Substitutions in a minibinder against Ferrimonas phosphohistidine phosphatase

Our target was phosphohistidine phosphatase from Ferrimonas.

Target sequence: MRLIVLRHAKSSWNDATLADWHRPLSPRGVRTLPKITDQLTRWRVVPDRILSSDAVRTRLTTCAISDAFEDVEVSFKPSLYLASEAQILAMMARKFCAGQTQIWVGHNPGMHRVVEHLGGIELEKFTTGSMAMMKVNGDLELTSELRLWSPKGGEQRLG

Starting binder: MSVKEVAEELLKKLEEMGIEEFIRTYIKRVGDLTSQSPEFFKILKAMYKGYKAYVETGSDEKAKELLKKLLEKIASQ

Computed backbone of the complex, before any changes:
Amino acid sequence: MRLIVLRHAKSSWNDATLADWHRPLSPRGVRTLPKITDQLTRWRVVPDRILSSDAVRTRLTTCAISDAFEDVEVSFKPSLYLASEAQILAMMARKFCAGQTQIWVGHNPGMHRVVEHLGGIELEKFTTGSMAMMKVNGDLELTSELRLWSPKGGEQRLG
Amino acid sequence: MSVKEVAEELLKKLEEMGIEEFIRTYIKRVGDLTSQSPEFFKILKAMYKGYKAYVETGSDEKAKELLKKLLEKIASQ
Repeated sequence: MRLIVLRHAKSSWNDATLADWHRPLSPRGVRTLPKITDQLTRWRVVPDRILSSDAVRTRLTTCAISDAFEDVEVSFKPSLYLASEAQILAMMARKFCAGQTQIWVGHNPGMHRVVEHLGGIELEKFTTGSMAMMKVNGDLELTSELRLWSPKGGEQRLG
Repeated sequence: MSVKEVAEELLKKLEEMGIEEFIRTYIKRVGDLTSQSPEFFKILKAMYKGYKAYVETGSDEKAKELLKKLLEKIASQ
């Protein structure tokens, strides 16, 4: 299975009265969405499914991605909202489908930890809008190199 | 409820509040509908385009006008 782990685009902190779940994307976050979709195109990603947290910021990030792909199945999962590494990995194992390409949209620190776990690496950071792309088998073991990208830094060279 | 009926309901609600509040209030319902039936993607995409317009122009009125047009098109099928 090809797997893309995506941390949602930059959120807004302009309204301190909003519950965390309700925080939308910032202007900078909205401006980075085309960079995310452009990079998915450069990686030749054709997603079959997007599995996203149900927060406003992850829904908005997911909408921008799904707007670029007409035949993608999108699911919003409350269980991905601020989910831990262990919770995300358990869901990935249950949703595993050989031959499928899946994009998972969520939050830190869970997404950062999942990328470290699946890649067998340490990452200094996994910033808003960052993506990791890899292939995994049914035991979620890495079967390709891990590729990392961020809106500011572009594709990161490993090794 | 059909995609048309949801679009019509959202058109009424859009007149009652600003674009940011509208997105926060209704994006969950539309997102959940989209997870159950892909036909609701049209509405979810329209909501995103309205929010993007608001962020880009700084105008609640321009964003709501765009979103209104998109929802009316969906409702008219």

All structures here were computed, and every effect on binding was judged from the modelled interface, with nothing measured.

The first step was Arg24Gln/Gly31Asp/Phe41Leu. Binder Arg24 had rested on target Leu18 and His22, Gly31 had grazed Arg59 and Phe76, and Phe41 had lain against Ser66 and Val74. The binder bearing these substitutions was predicted to underperform the start by far. It could not be placed reliably on the target, so no contacts pointed to a cause.

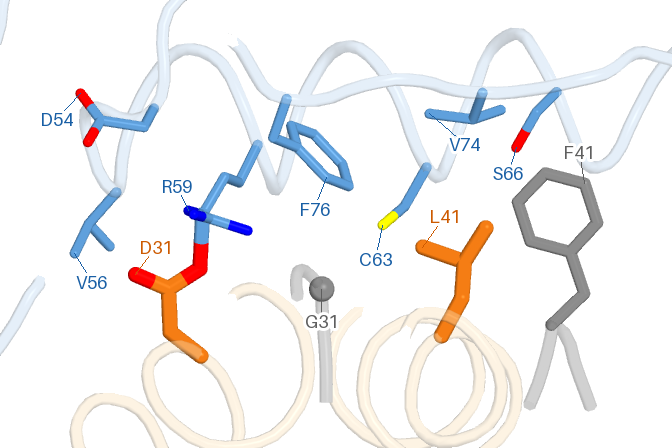
Binder Phe41Leu and Gly31Asp near target Arg59, Val74 and Phe76, with old side chains gray, new ones orange and target residues blue. Each close-up shows one of several predicted models, with close polar atoms joined by dashes; a bond that most other predictions lack is treated as absent in the text.

Next came Arg24Glu/Leu44Phe/Tyr51Arg. Besides Arg24, this replaced binder Leu44, which sat on target Cys63 and Phe76, and Tyr51, which touched target Pro24 and Leu60 and hydrogen-bonded to the Leu25 backbone. The predicted hold was much looser. Again no dependable arrangement emerged; crowding or the altered charges might have been responsible.

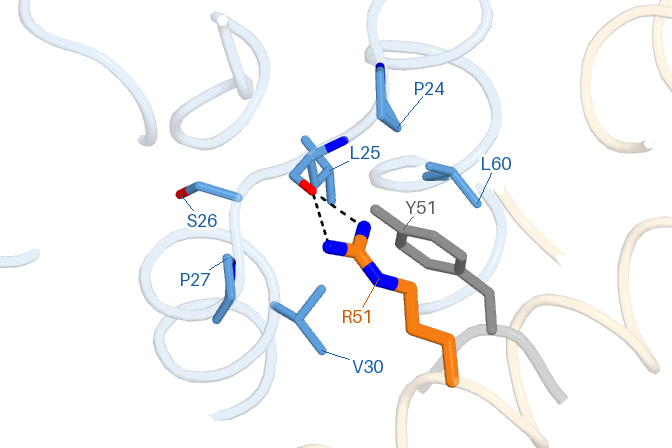
Binder Tyr51Arg near target Pro24, Leu25 and Leu60.

Lys28Pro/Gly31Ala altered the binder's second helix. Lys28 had touched target Trp21, formed a salt bridge with Asp54 and made a backbone hydrogen bond to the similarly charged Arg59, which binder Gly31 grazed. The pair boosted predicted affinity and became the running best. The binder shifted: Pro28 met target His22, Ala31 brushed Val56 and Arg59, and binder Asp32 and Ser35 gained hydrogen bonds to His22 and Arg59 respectively. Binder Arg24 lost its earlier contacts. Relief of charge repulsion may have helped, though neither substitution was tested alone.

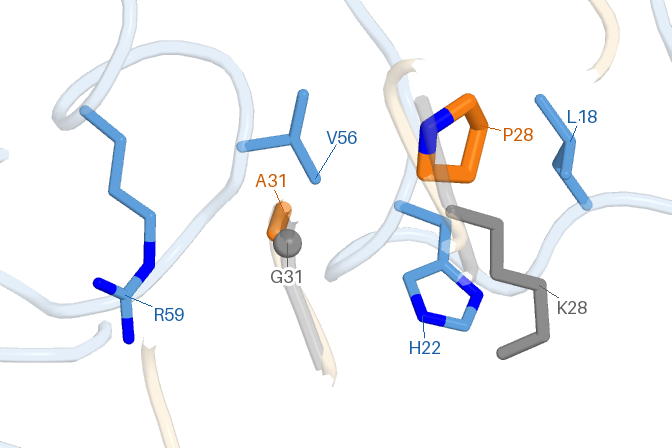
Binder Lys28Pro and Gly31Ala near target His22, Val56 and Arg59, with the old binder laid onto the new pose.

On that background came Thr34Arg/Tyr48Ile/Lys49Arg. Binder Thr34 had touched target Arg59, Tyr48 had covered Leu33, Cys63 and Ala64, and Lys49 had paired with Asp67. This variant showed greatly reduced predicted binding. Its position on the target was uncertain, perhaps because it lost a broad ring and brought positive charge toward Arg59.

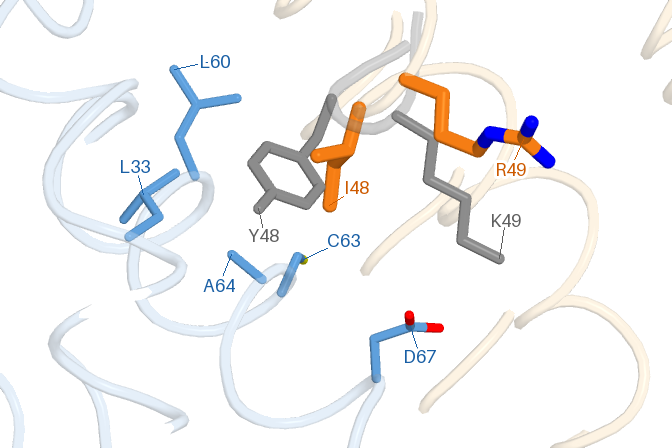
Binder Tyr48Ile and Lys49Arg near target Leu33, Cys63 and Asp67.

Ser35Asp/Leu44Thr/Lys49Tyr replaced the binder's serine bonded to target Arg59, its leucine against Arg59, Leu60 and Cys63, and its lysine paired with Asp67. This binder was predicted to fall far short of the running best. Asp35 only skimmed target Phe76, Thr44 kept just Cys63, and Tyr49 hydrogen-bonded to Asp67. Thinner hydrophobic packing and the lost bond to Arg59 plausibly contributed.

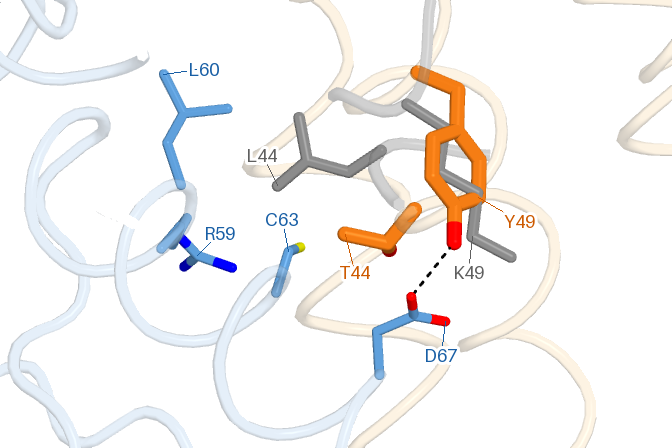
Binder Leu44Thr and Lys49Tyr near target Leu60, Cys63 and Asp67.

Ser35Tyr/Lys45Glu changed that serine again, along with binder Lys45, which lay against target Cys63 and Asp67 and hydrogen-bonded to Ser66. The modelled grip was far looser. Tyr35 reached target Trp21 and Asp54, but Glu45 made little contact, and binder Phe41 left Ser66 and Val74. Target Asp67 may have repelled the glutamate.

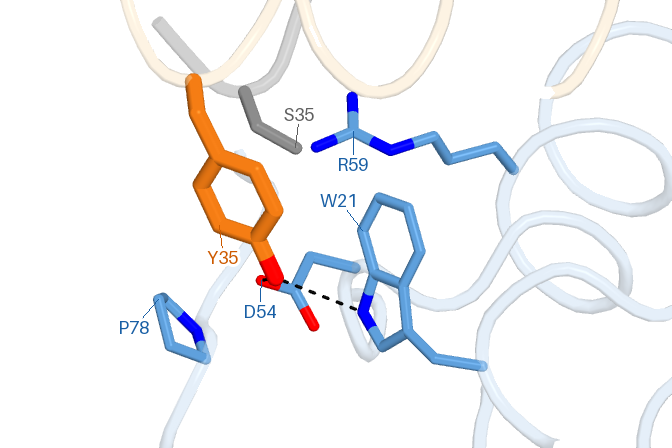
Binder Ser35Tyr near target Trp21, Asp54 and Arg59.

Pro28Asp replaced only the binder's proline resting on target His22. The substitution severely compromised predicted affinity. No convincing bound arrangement remained, suggesting that this spot suited a compact, uncharged ring much better than a carboxylate, which is costly to shield from water.

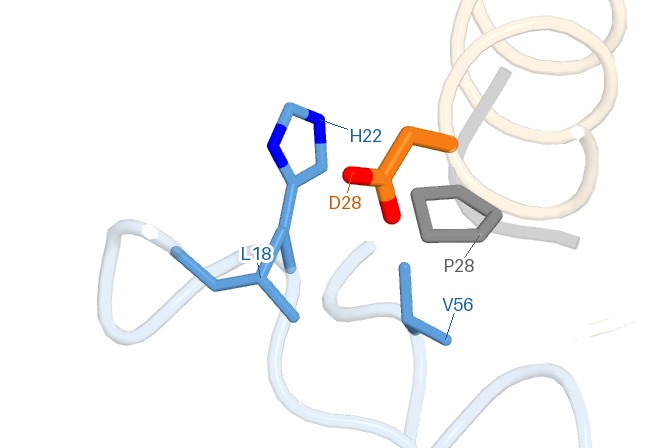
Binder Pro28Asp near target Leu18, His22 and Val56, with the variant laid onto the earlier design's pose.

Tyr48Phe, in the binder's third helix, removed the hydroxyl from the ring covering target Leu33, Cys63 and Ala64. The variant showed reduced binding in the prediction. Phe48 kept those partners and added Leu60, but binder Lys45 lost its hydrogen bond to target Ser66, and Asp32 its packing against His22. The hydroxyl may have helped seat the binder.

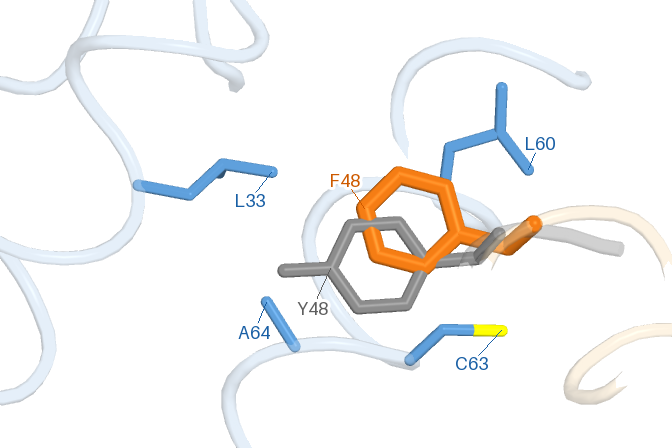
Binder Tyr48Phe near target Leu33, Leu60, Cys63 and Ala64.

Phe41Ile exchanged the binder ring spanning target Cys63, Ser66, Val74 and Phe76 for a branched side chain. The binder bearing it was predicted to underperform the running best by a wide margin. Ile41 reached only Val74 and Phe76, and binder Tyr48 came off Cys63. Apparently, being hydrophobic was not enough without the ring's reach.

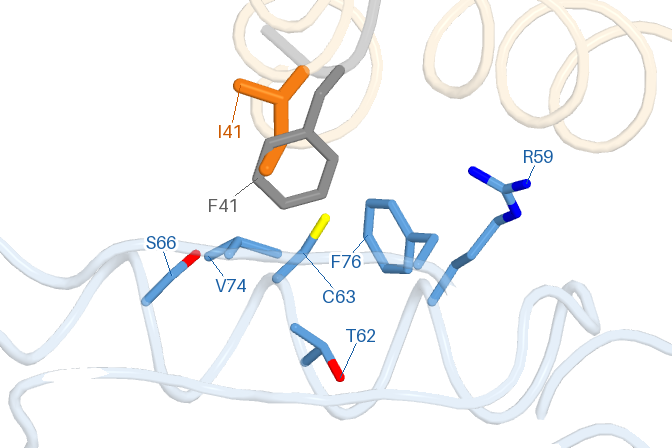
Binder Phe41Ile near target Cys63, Ser66, Val74 and Phe76.

Pro28Lys/Ser35Ala/Phe41Glu changed the same ring, plus the binder's proline on target His22 and its serine bonded to Arg59. The computed hold was looser. Lys28 still met His22, Ala35 scarcely reached Arg59, and Glu41 touched Phe76 and formed a salt bridge with Arg59. That bridge may have partly offset packing lost at binder Ile27 and Leu44.

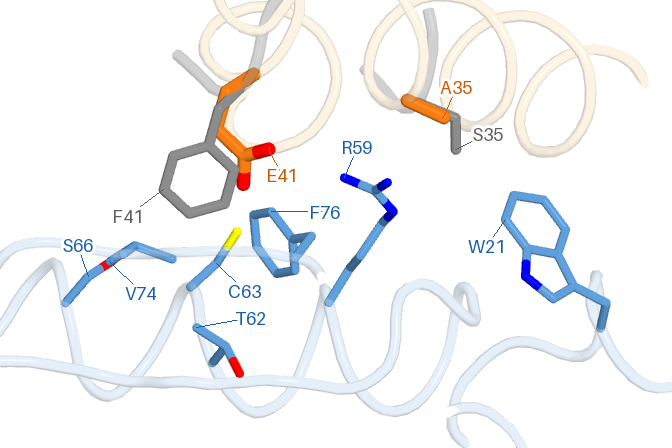
Binder Phe41Glu and Ser35Ala near target Trp21, Arg59 and Phe76.

Then came Arg24Glu/Asp32Ala/Tyr51Ile. Binder Arg24 had only grazed target Asn14, Asp32 had touched Trp21 and bonded to His22, and Tyr51 had touched Val30 and bonded to the Leu25 backbone. Together the substitutions sharply compromised predicted affinity. Glu24 and Ala32 made no lasting contact, while Ile51 kept only Val30. The missing hydrogen bonds were a likely cause.

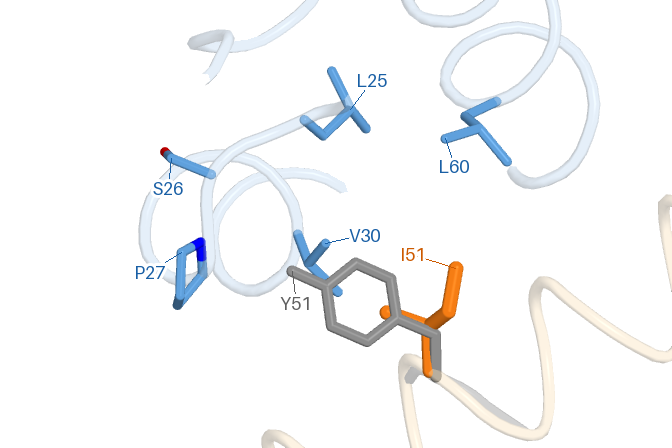
Binder Tyr51Ile near target Leu25, Pro27 and Val30.

Thr34Gln lengthened a side chain in the binder's second helix that leaned on target Arg59. This variant showed improved predicted binding and became the running best. Gln34 kept that contact, hydrogen-bonded to Arg59 and reached Phe76, while binder Ala31 gained a backbone hydrogen bond to Arg59. The longer, neutral amide probably spanned a gap that threonine could not.

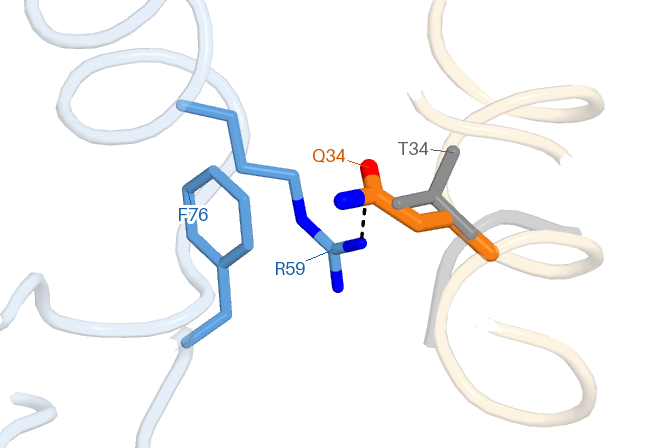
Binder Thr34Gln near target Arg59 and Phe76.

Lys49Arg/Leu67Ala followed. Binder Lys49 had formed a salt bridge with target Asp67, whereas the binder's own Leu67, in its fourth helix, had no regular target partner. This binder was predicted to trail the running best. Arg49 kept the bridge and Ala67 stayed out of contact, but binder Ala31 lost its bond to Arg59. Trimming the leucine might have disturbed the binder's internal packing.

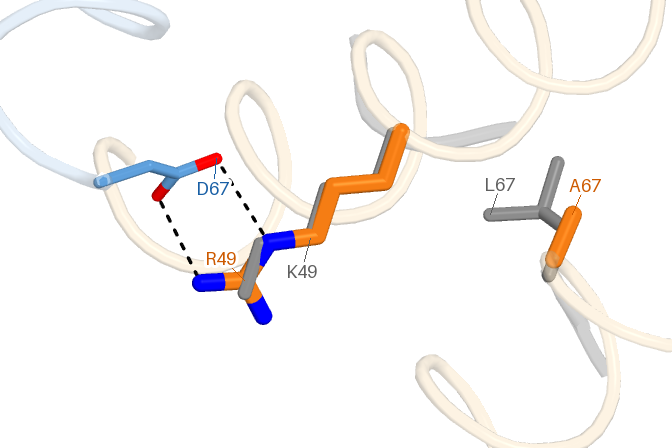
Binder Lys49Arg and Leu67Ala, shown with target Asp67.

Gln34Tyr/Lys45Phe put aromatic rings where the binder had hydrogen-bonded to target Arg59 and Ser66. The expected hold was much looser. Tyr34 touched only target Phe76 and Phe45 only Asp67, and binder Ser35 also lost its bond to Arg59. Bulk seemed a poor replacement for those polar links.

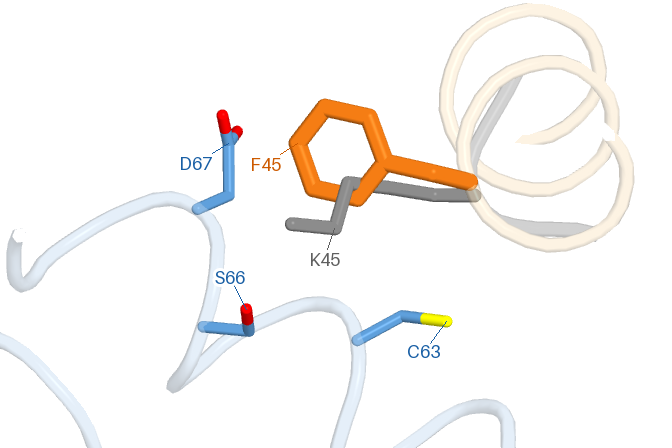
Binder Lys45Phe near target Cys63, Ser66 and Asp67.

Tyr26Gln/Phe40Met/Lys49Arg revisited the binder's lysine paired with target Asp67, alongside two aromatic residues without persistent target contacts. The combination boosted predicted affinity and was carried forward. Arg49 retained the salt bridge, and binder Lys45 gained one to Asp67, while Gln26 and Met40 stayed off the target. The same bridges had appeared with Lys49Arg/Leu67Ala, so contacts alone did not explain the gain.

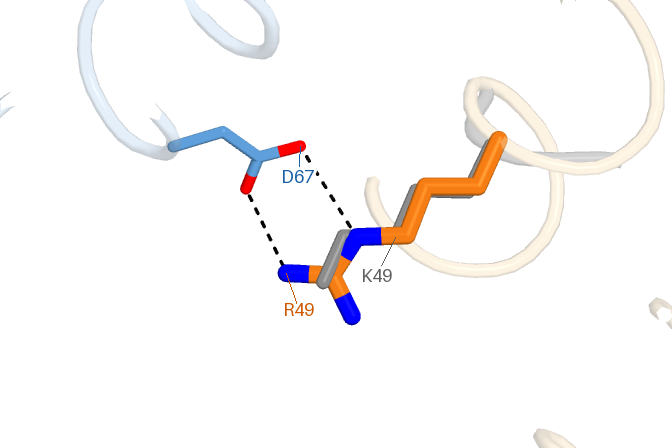
Binder Lys49Arg near target Asp67.

Lys12Arg changed a residue in the binder's first helix that had no stable contact with the target. The variant showed essentially unchanged predicted binding, and the running best stayed. Arg12 found no partner either, so a swap that preserved charge presumably mattered little.

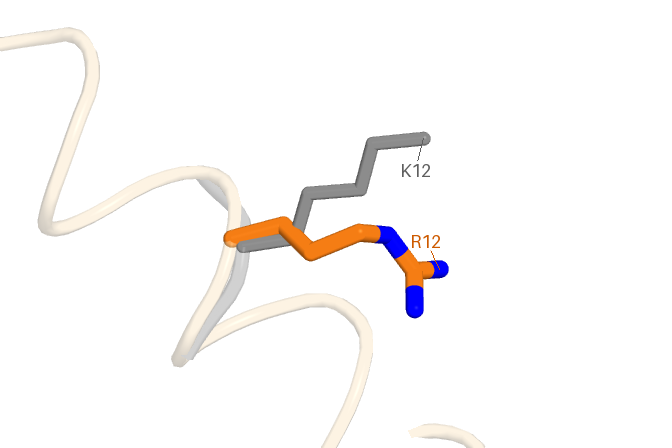
Binder Lys12Arg, with no target residue close enough to be drawn.

The best design overall thus carried Tyr26Gln/Lys28Pro/Gly31Ala/Thr34Gln/Phe40Met/Lys49Arg and was predicted to bind far better than the start.

Final binder: MSVKEVAEELLKKLEEMGIEEFIRTQIPRVADLQSQSPEMFKILKAMYRGYKAYVETGSDEKAKELLKKLLEKIASQ

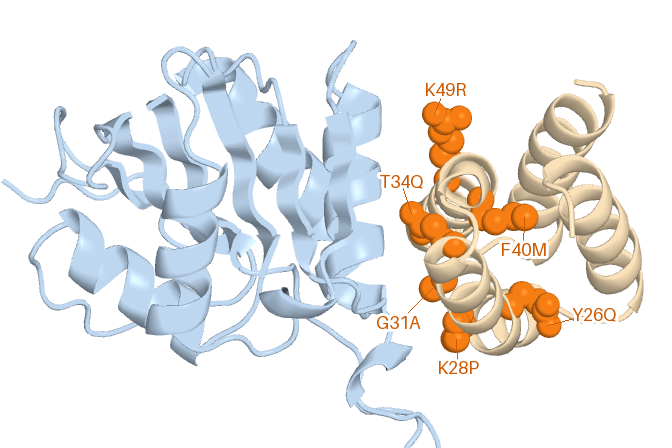
The whole final complex, with the target pale blue, the binder pale orange and side chains that differ from the start as orange spheres.

So what did this target want? On the binder's second helix, the predictions favored compact Pro28 and Ala31 as a pair, Asp32 bonding to target His22, and neutral, polar Gln34 and Ser35 bonding to target Arg59. On the third helix, they favored Phe41, Leu44 and Tyr48 as broad, largely hydrophobic cover around target Cys63, Tyr51 reaching the target's Leu25 backbone, and positive side chains at binder positions 45 and 49 facing target Asp67.

The clearest things to avoid, each predicted to weaken binding on its own, were aspartate at binder position 28, isoleucine at 41 and phenylalanine at 48. Less directly, since they came in combinations, the predictions also argued against arginine or tyrosine at 34, threonine at 44, and glutamate or phenylalanine at 45.